Client: Which surface does this nanobody cover? Its target is PuuR, a DNA-binding transcriptional repressor from Roseobacteraceae.

Target: MKSDLTVRLADRLSRLRADKGWTLDQLAGASGVSRAALSRLENAEVSPSADVLDKLAAAHSMSLSRLLAMTEQSFPVHIRRDDQAMWRDEDSGFARRIVSPGAAALAGEIEECRLPPGTEIIQEGQDLEGLEVHVVVVSGYMHAELGSAVYEVGPGDSLRFRQSGALRLTTAKGQGCKFIICRLSG

Starting nanobody: QVQLQESGGGLVQAGSSLRLACAATGSTSRIIQMGWYRQAPGKQRGMVAIITKDGDTSYADSVKGRFTISRDNAKNTVYLQMNSLKPEDTATYYCHALALLIGLLFPSNKHYWGQGTQVTVSS

A model of the two together, with the target as the first chain:
Amino acid sequence: MKSDLTVRLADRLSRLRADKGWTLDQLAGASGVSRAALSRLENAEVSPSADVLDKLAAAHSMSLSRLLAMTEQSFPVHIRRDDQAMWRDEDSGFARRIVSPGAAALAGEIEECRLPPGTEIIQEGQDLEGLEVHVVVVSGYMHAELGSAVYEVGPGDSLRFRQSGALRLTTAKGQGCKFIICRLSG
Amino acid sequence: QVQLQESGGGLVQAGSSLRLACAATGSTSRIIQMGWYRQAPGKQRGMVAIITKDGDTSYADSVKGRFTISRDNAKNTVYLQMNSLKPEDTATYYCHALALLIGLLFPSNKHYWGQGTQVTVSS
């Protein structure tokens, strides 16, 4: 039996693909998810794994939270820390906790991120939906490269910008950085 | 930081076979899919065959049953076996690799392309 969420996600994925004018083969090439798997997802025959969701989010240039949130009409008001999804990149150790996930009725989402010492993370430049970003450093230090400008940010400092061009964050070998990132869509 | 080197193209008669190879070098650990695309003069580049990291394949309708894509994971190399070649298969064939990058704001893709290899099929 198909869950309501599975059916709504299938509809959303089909619409996202159709909006780009992509065939299933073209989405397979853009996402790295097989054509057969995409067909089953769009027909609500299966639920996607976390790995498949990451690939689809990348192909559609959106956060995982936004990909999932646009299938929901309502949202929980109170989210306990233990209920917040956590994600960690095994190679770099970069970690995020989804503090305030996106929802269709909400403009923003918030994550807590941890960049270990001696780490670099890059967001390739894209002009997506007028994305507005706010970063507040909780502890530690990092360098943030926005286009050609470089900023050193430490505890209590904030950065705010519209997403454009590449964004590069780095930490020194002796110190990491914990920060809050808020993303607002227009 | 990923370089793709194609080989195996050439001029052949209709009905013949060719085998293309594409070796990926550099920062290959995040590659999740490789494949072959082709472009004939005056036409748009189109997918021919793709293979995911897990071994799942997909083919263009025009080549199903004639072409086979395979991968040697130890060598980071993909192959396209092209059988029963037709003049309409004449094109420049491009190797493609897709990498899934860990992004700060959202996961993102990086597309890598080879320089292309010519396949010409005479009648």

Consultant: It covers a helical patch and a neighboring set of strands rich in hydrophobic side chains, with CDR3 reaching across both. All structures and outcomes here are computed predictions about the interface, not measurements. Numbering runs sequentially along each chain rather than following an antibody scheme.

Client: The first round makes S58T in the binder's CDR2. What happens?

Consultant: It is predicted to improve binding and becomes the running best. Ser58 hydrogen-bonds to target Asp25, whereas threonine only grazes Asp25 and Arg35, and binder Leu104 loses a backbone hydrogen bond to target Arg96. These contacts don't explain the gain.

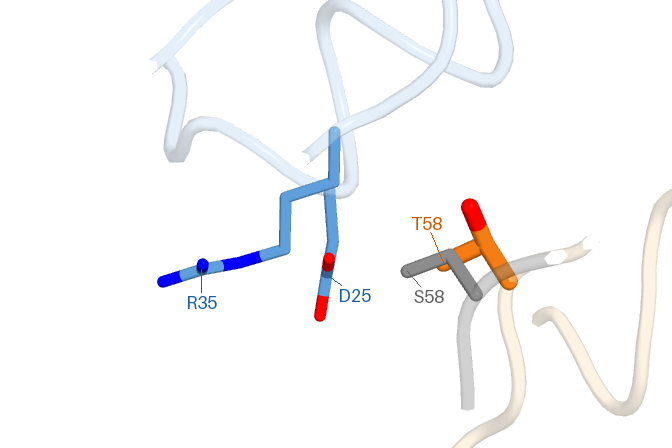
S58T near target Asp25 and Arg35, with the old side chain gray, the new one orange and target residues blue. These views use one predicted model apiece and draw its polar contacts as dashes; the text follows the consensus of the predictions, so the two can differ.

Client: What about L100E in CDR3?

Consultant: Computed binding goes down, so leucine stays. Leu100 rests against target Asp54 and Lys55, while glutamate hardly reaches Lys55. It forms no salt bridge with that lysine, so it probably gives up packing without earning anything from its charge.

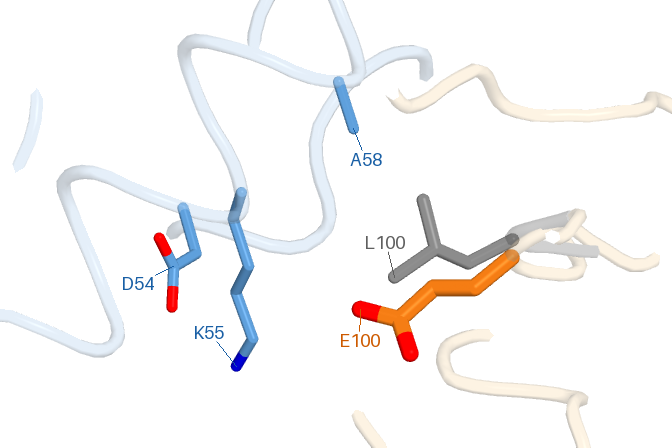
L100E beside target Asp54, Lys55 and Ala58.

Client: And I102L, farther along that loop?

Consultant: Predicted binding is essentially unchanged, and the running best keeps isoleucine. Both side chains lie against target Trp87, Asp89, Phe94 and Ile121, suggesting that this largely hydrophobic patch accepts either branching pattern.

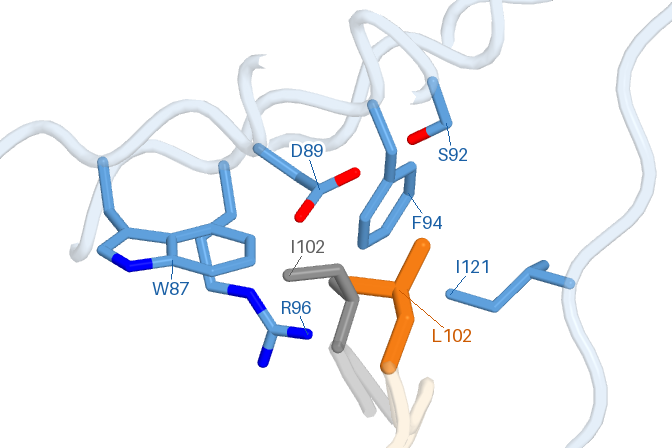
I102L among target Trp87, Asp89, Phe94 and Ile121.

Client: How does F106S in CDR3 fare?

Consultant: It is expected to hurt and is dropped. Phe106 contacts target Met62, Ser63, Gln123 and Leu128. Serine keeps the backbone hydrogen bond to Gln123 and adds a bond to target Gln126, but retains only the Met62 packing. The polar contact apparently cannot replace the ring's broad surface.

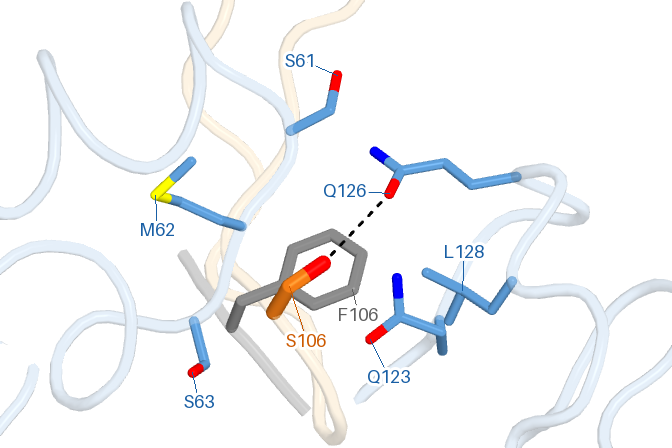
F106S with target Met62, Ser63, Gln123, Gln126 and Leu128.

Client: This round pairs L100F with N109S, both in CDR3. What is the result?

Consultant: The pair is predicted to destabilize the complex, so neither is kept. Phe100 adds target Ala58 to leucine's contacts. Ser109 loses asparagine's hydrogen bond to the backbone of target Ala30, merely brushing Ala30 and Ala58. Either substitution could be responsible.

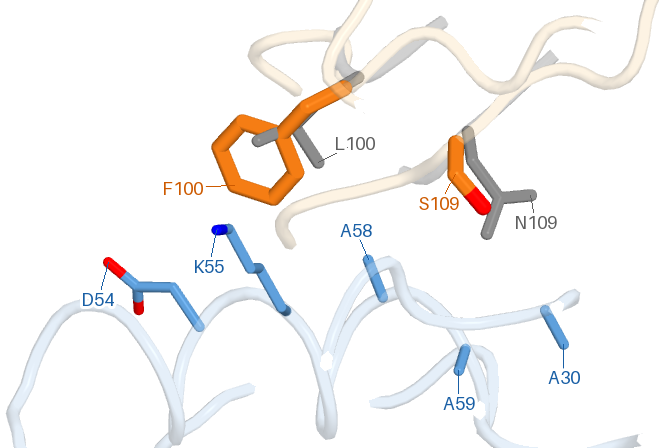
L100F and N109S near target Ala30, Asp54, Lys55 and Ala58.

Client: What if L100I comes with S108Q in the same loop?

Consultant: Computed binding falls, and both are set aside. Ile100 trades target Asp54 for Ala58 while keeping Lys55. Where Ser108 made only glancing contact, glutamine hydrogen-bonds to target Gln123 and the backbone of Ile122 and Glu124, though binder Leu101 parts from Glu124. Added hydrogen bonds don't guarantee a better design.

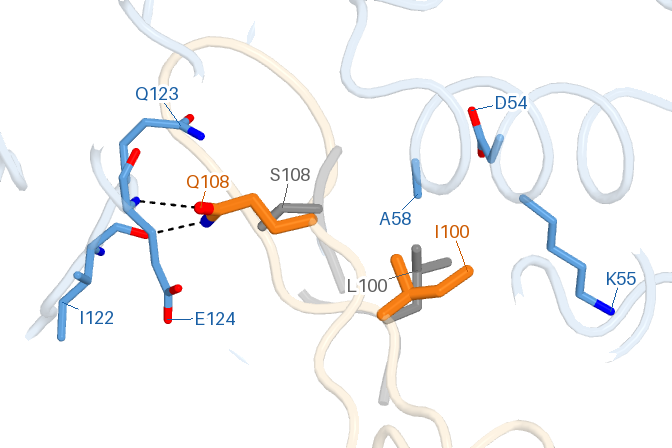
L100I and S108Q with target Lys55, Ala58, Ile122, Gln123 and Glu124.

Client: And I102V together with L104V, also in CDR3?

Consultant: Together they are predicted to stabilize the complex, and both join the running best. Val102 keeps target Asp89, Phe94 and Ile121 but lets go of Trp87. Val104 retains target Leu167, Leu169 and the backbone bond to Gln123, while exchanging Phe179 and Ile181 for packing along Ile121, Ile122 and Gln123. Binder Phe106 loses target Leu128. Shorter side chains may seat the loop closer to that strand, but neither valine can be credited alone.

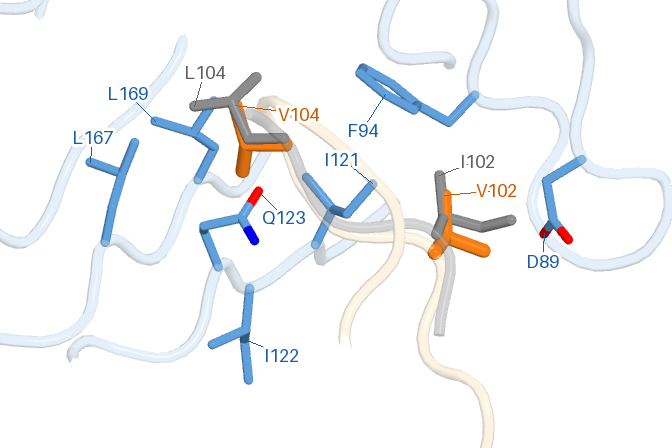
I102V and L104V among target Phe94, Ile121, Ile122, Gln123, Leu167 and Leu169.

Client: What does G103L do, between those valines?

Consultant: Computed binding drops sharply, so glycine remains. Its backbone hydrogen bond to target Arg96 disappears as leucine settles against Ile121 and Gln123. Binder Val104 also loses target Ile122 and Gln123. Despite some new contacts elsewhere, a side chain here seems to disturb the loop's seating.

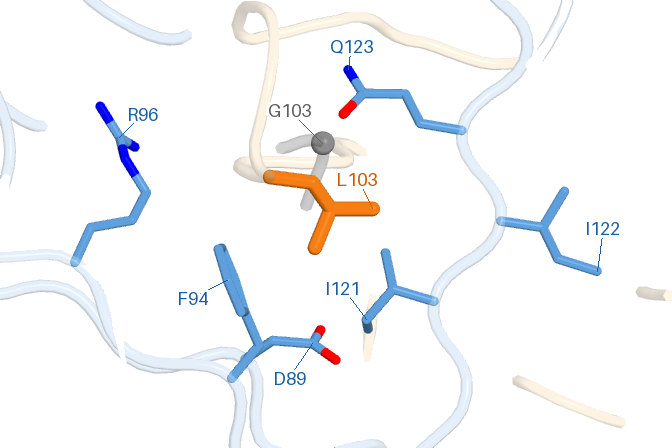
G103L near target Arg96, Ile121, Ile122 and Gln123.

Client: Over in CDR1, how about I32R?

Consultant: It is predicted to impair binding severely and is discarded. Both residues touch target Lys55, but binder Gln33 loses its hydrogen bond to the backbone of target Ala28. A long, positive side chain beside lysine may be unfavorable and may unsettle its CDR1 neighbor.

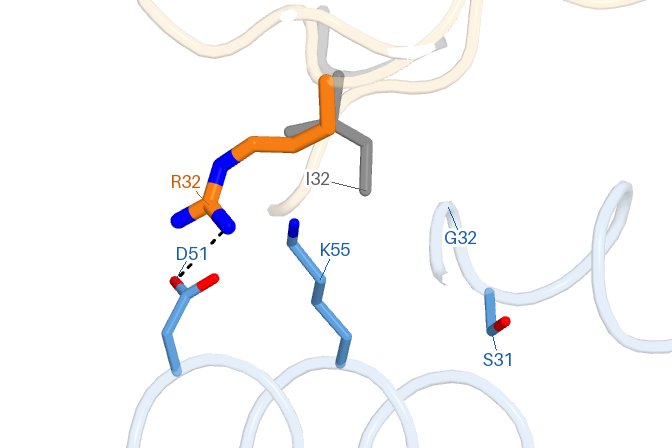
I32R beside target Ser31, Gly32, Asp51 and Lys55.

Client: What comes of F106Y?

Consultant: Computed binding holds about level, and phenylalanine stays. Tyrosine preserves packing with target Ser61, Met62, Ser63 and Gln123, plus the backbone bond. It loses Asp127 and Leu131, and binder Val104 loses target Ile122. Given the serine result, the shared aromatic ring appears to be the useful part.

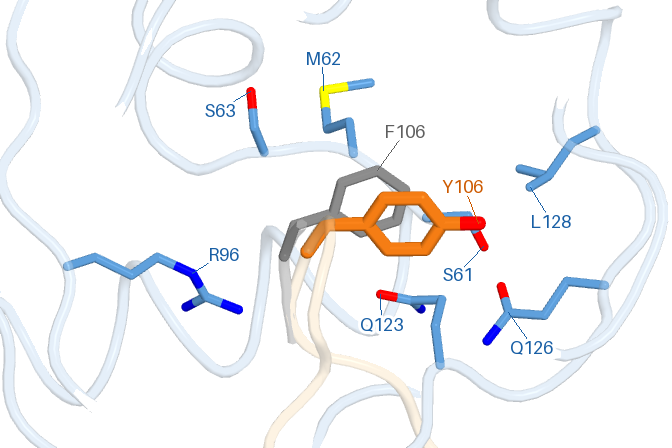
F106Y against target Ser61, Met62, Ser63 and Gln123.

Client: And G103R?

Consultant: That substitution is expected to hurt, leaving the running best as it is. Arginine makes a salt bridge with target Asp54, but loses glycine's backbone bond to target Arg96 and brings positive charge close to it. As with leucine, binder Val104 leaves target Ile122, again suggesting that the loop fits best with glycine.

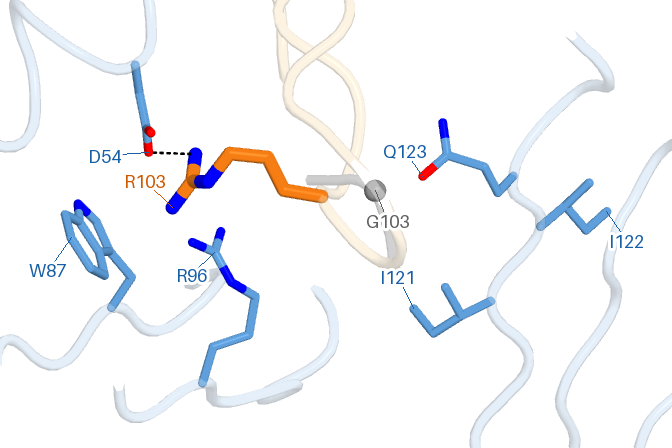
G103R with target Asp54, Arg96 and Ile122.

Client: How does L98H, early in CDR3, turn out?

Consultant: It is predicted to destabilize the complex greatly and is not kept. Leu98 sits against target Ser31, but the histidine variant cannot be placed reliably, so its contacts and the cause of the drop are uncertain.

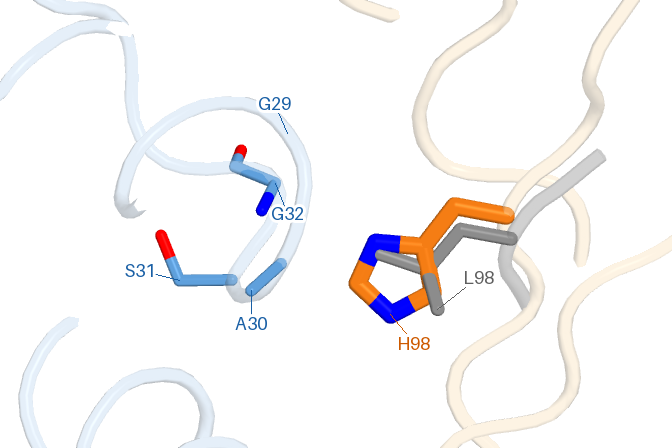
L98H near target Gly29, Ala30, Ser31 and Gly32.

Client: This round combines V102N and S108F. What happens?

Consultant: Predicted binding scarcely moves, so neither is adopted. Asn102 gives up target Phe94 and Ile121, touches Trp87 and hydrogen-bonds to Asp89. Phe108 replaces serine's hydrogen bond to target Asp127 with packing along Ile122, Gln123 and Glu124. These trades could each be neutral, or they could cancel.

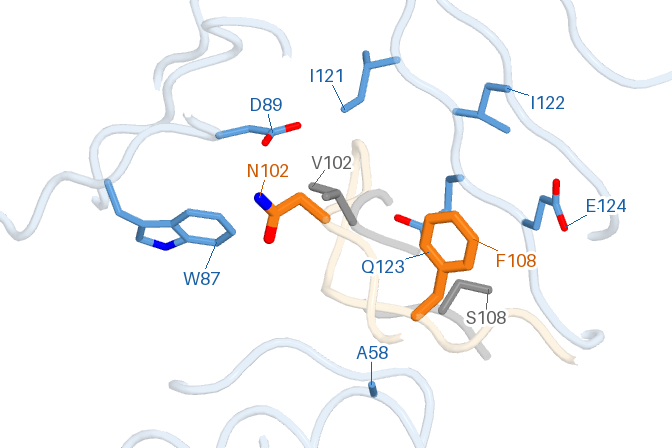
V102N and S108F with target Trp87, Asp89, Ile122, Gln123 and Glu124.

Client: What about R30M in CDR1?

Consultant: Computed binding goes down, and arginine is retained. Arg30 forms salt bridges with target Asp89 and Asp91, while methionine finds no lasting contact. Binder Leu105 gains a backbone bond to target Arg96, but that apparently cannot make up for leaving the acidic patch without its positive partner.

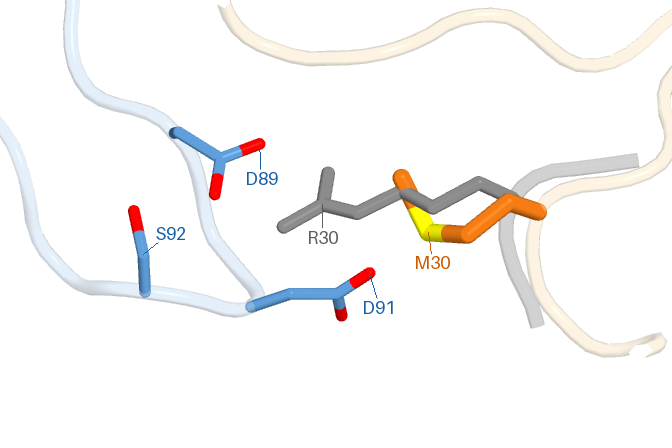
R30M beside target Asp89, Asp91 and Ser92.

Client: And S108F with Q33A in CDR1?

Consultant: This pair is predicted to impair binding and is dropped. Gln33 hydrogen-bonds to the backbone of target Ala28 and Gly29, whereas alanine just skims Gly32. Phe108 makes the same trade as before. Among other shifts, binder Asp61 and Lys64 approach target Arg35, bringing attraction and repulsion respectively. Losing glutamine's bonds is a plausible cause, although Q33A never appears alone.

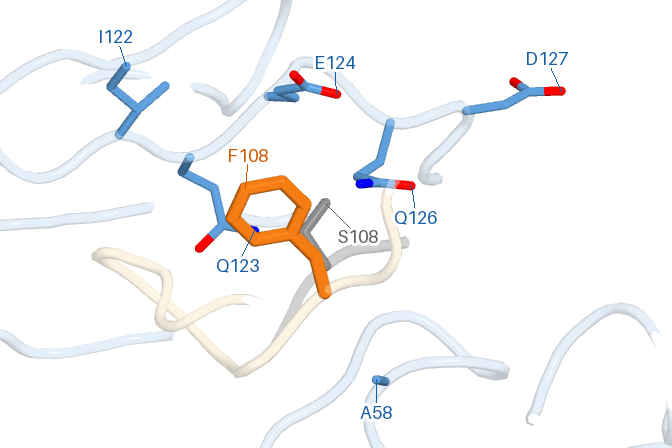
S108F near target Ile122, Gln123, Glu124 and Asp127.

Client: What does L98N do?

Consultant: It is expected to help, and it enters the running best. Leucine's contact with target Ser31 gives way to hydrogen bonds with the backbone of Gly29 and Ala30. Binder Asn109 gains a bond to the backbone of target Ala59, and binder His111 meets Ala30, though some packing elsewhere is lost, including binder Leu100 on target Lys55. A small amide seems well matched to the exposed backbone at this helix end.

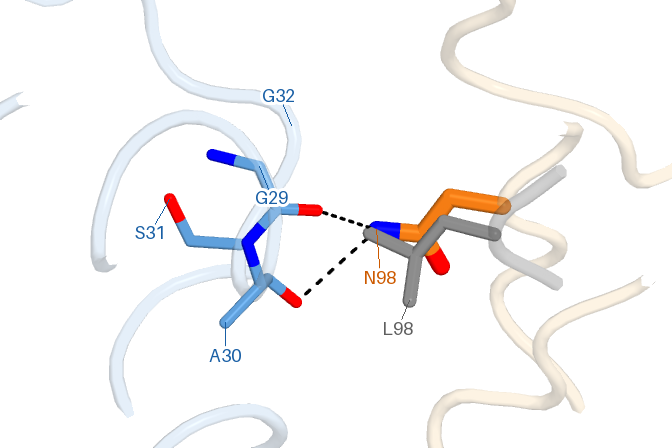
L98N beside target Gly29, Ala30, Ser31 and Gly32.

Client: How about L100Y?

Consultant: Computed binding declines, so leucine stays. By now Leu100 only brushes target Lys55 and Ala58, and tyrosine makes firmer contact with Ala58. Nearby contacts rearrange, with binder Phe106 swapping target Asp127 for Leu128, but nothing clearly accounts for the loss.

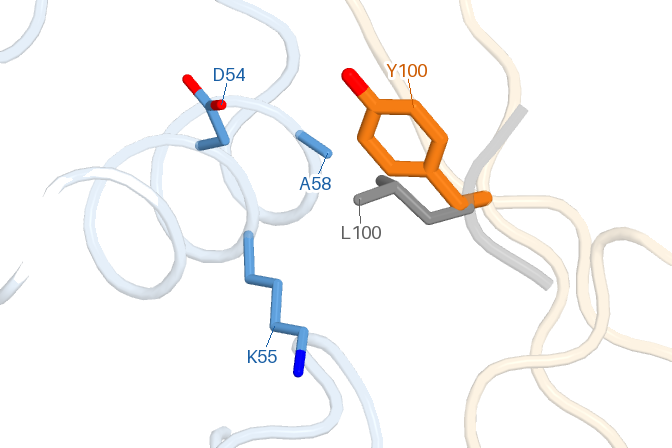
L100Y near target Asp54, Lys55 and Ala58.

Client: And D56Y in CDR2 together with F106L?

Consultant: They are predicted to destabilize the complex strongly, and neither is carried forward. Tyr56 leans on target Ser34, which aspartate hardly reached. Leu106 keeps target Ser61, Met62, Ser63 and the backbone bond, but exchanges packing with Gln123 and Asp127 for Leu128. A cost for removing the ring would fit the earlier rounds, though Tyr56 may contribute.

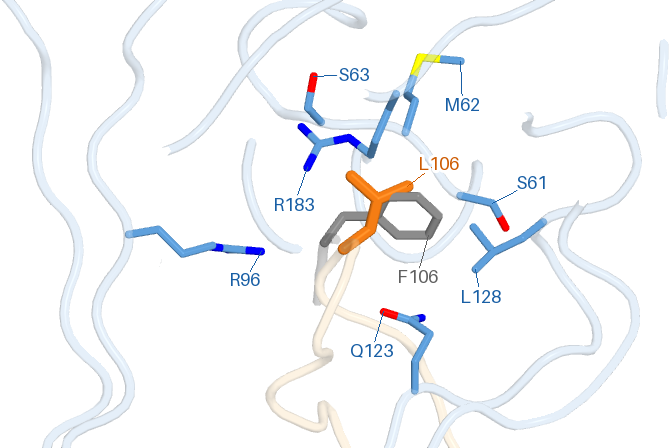
F106L with target Ser61, Met62, Ser63, Gln123 and Leu128.

Client: Which design is best overall?

Consultant: The one carrying S58T, L98N, I102V and L104V. Its predicted binding is far better than the starting design's, and its interface is modelled with confidence.

Final nanobody: QVQLQESGGGLVQAGSSLRLACAATGSTSRIIQMGWYRQAPGKQRGMVAIITKDGDTTYADSVKGRFTISRDNAKNTVYLQMNSLKPEDTATYYCHANALLVGVLFPSNKHYWGQGTQVTVSS

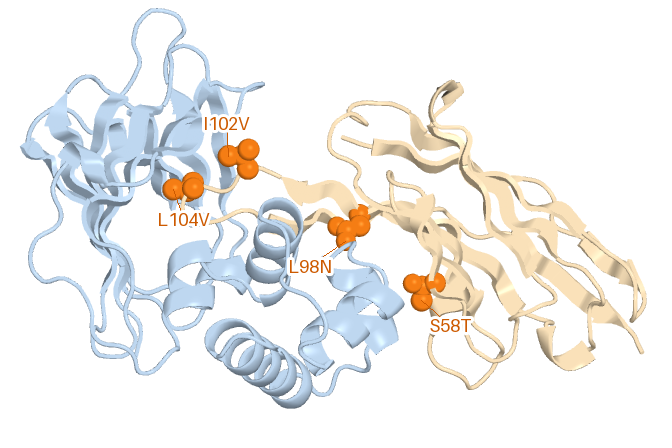
The whole final complex, with the target pale blue, the binder pale orange and side chains that differ from the start as orange spheres.

Client: So what does this target want from a binder?

Consultant: The predictions favor a compact, hydrophobic CDR3 tip against the strands. Binder Val102 covers target Trp87, Phe94 and Ile121, while binder Val104 fits against target Ile122, Leu167 and Leu169. The valines are supported as a pair, and position 102 looks fairly tolerant. The backbone of binder Gly103 bonds to target Arg96, and that of binder Val104, Leu105 and Phe106 to target Gln123. Position 106 favors an aromatic ring across target Ser61 to Ser63.

On the helical patch, the predictions favor amides that reach the target's backbone: binder Gln33, Asn98 and Asn109, with only Asn98 tested on its own. They also favor a positive charge at binder position 30, facing target Asp89 and Asp91, and threonine at 58, which in the final model bonds to the backbone of target Arg35.

In the binder, they argue against bulky replacements for Gly103, arginine at 32, serine at 106 and, with structural doubt, histidine at 98. Leu100 is best left alone, since every design replacing it is predicted to bind less well. A new salt bridge or hydrogen bond is not expected to help automatically, so weigh it against the contacts it displaces.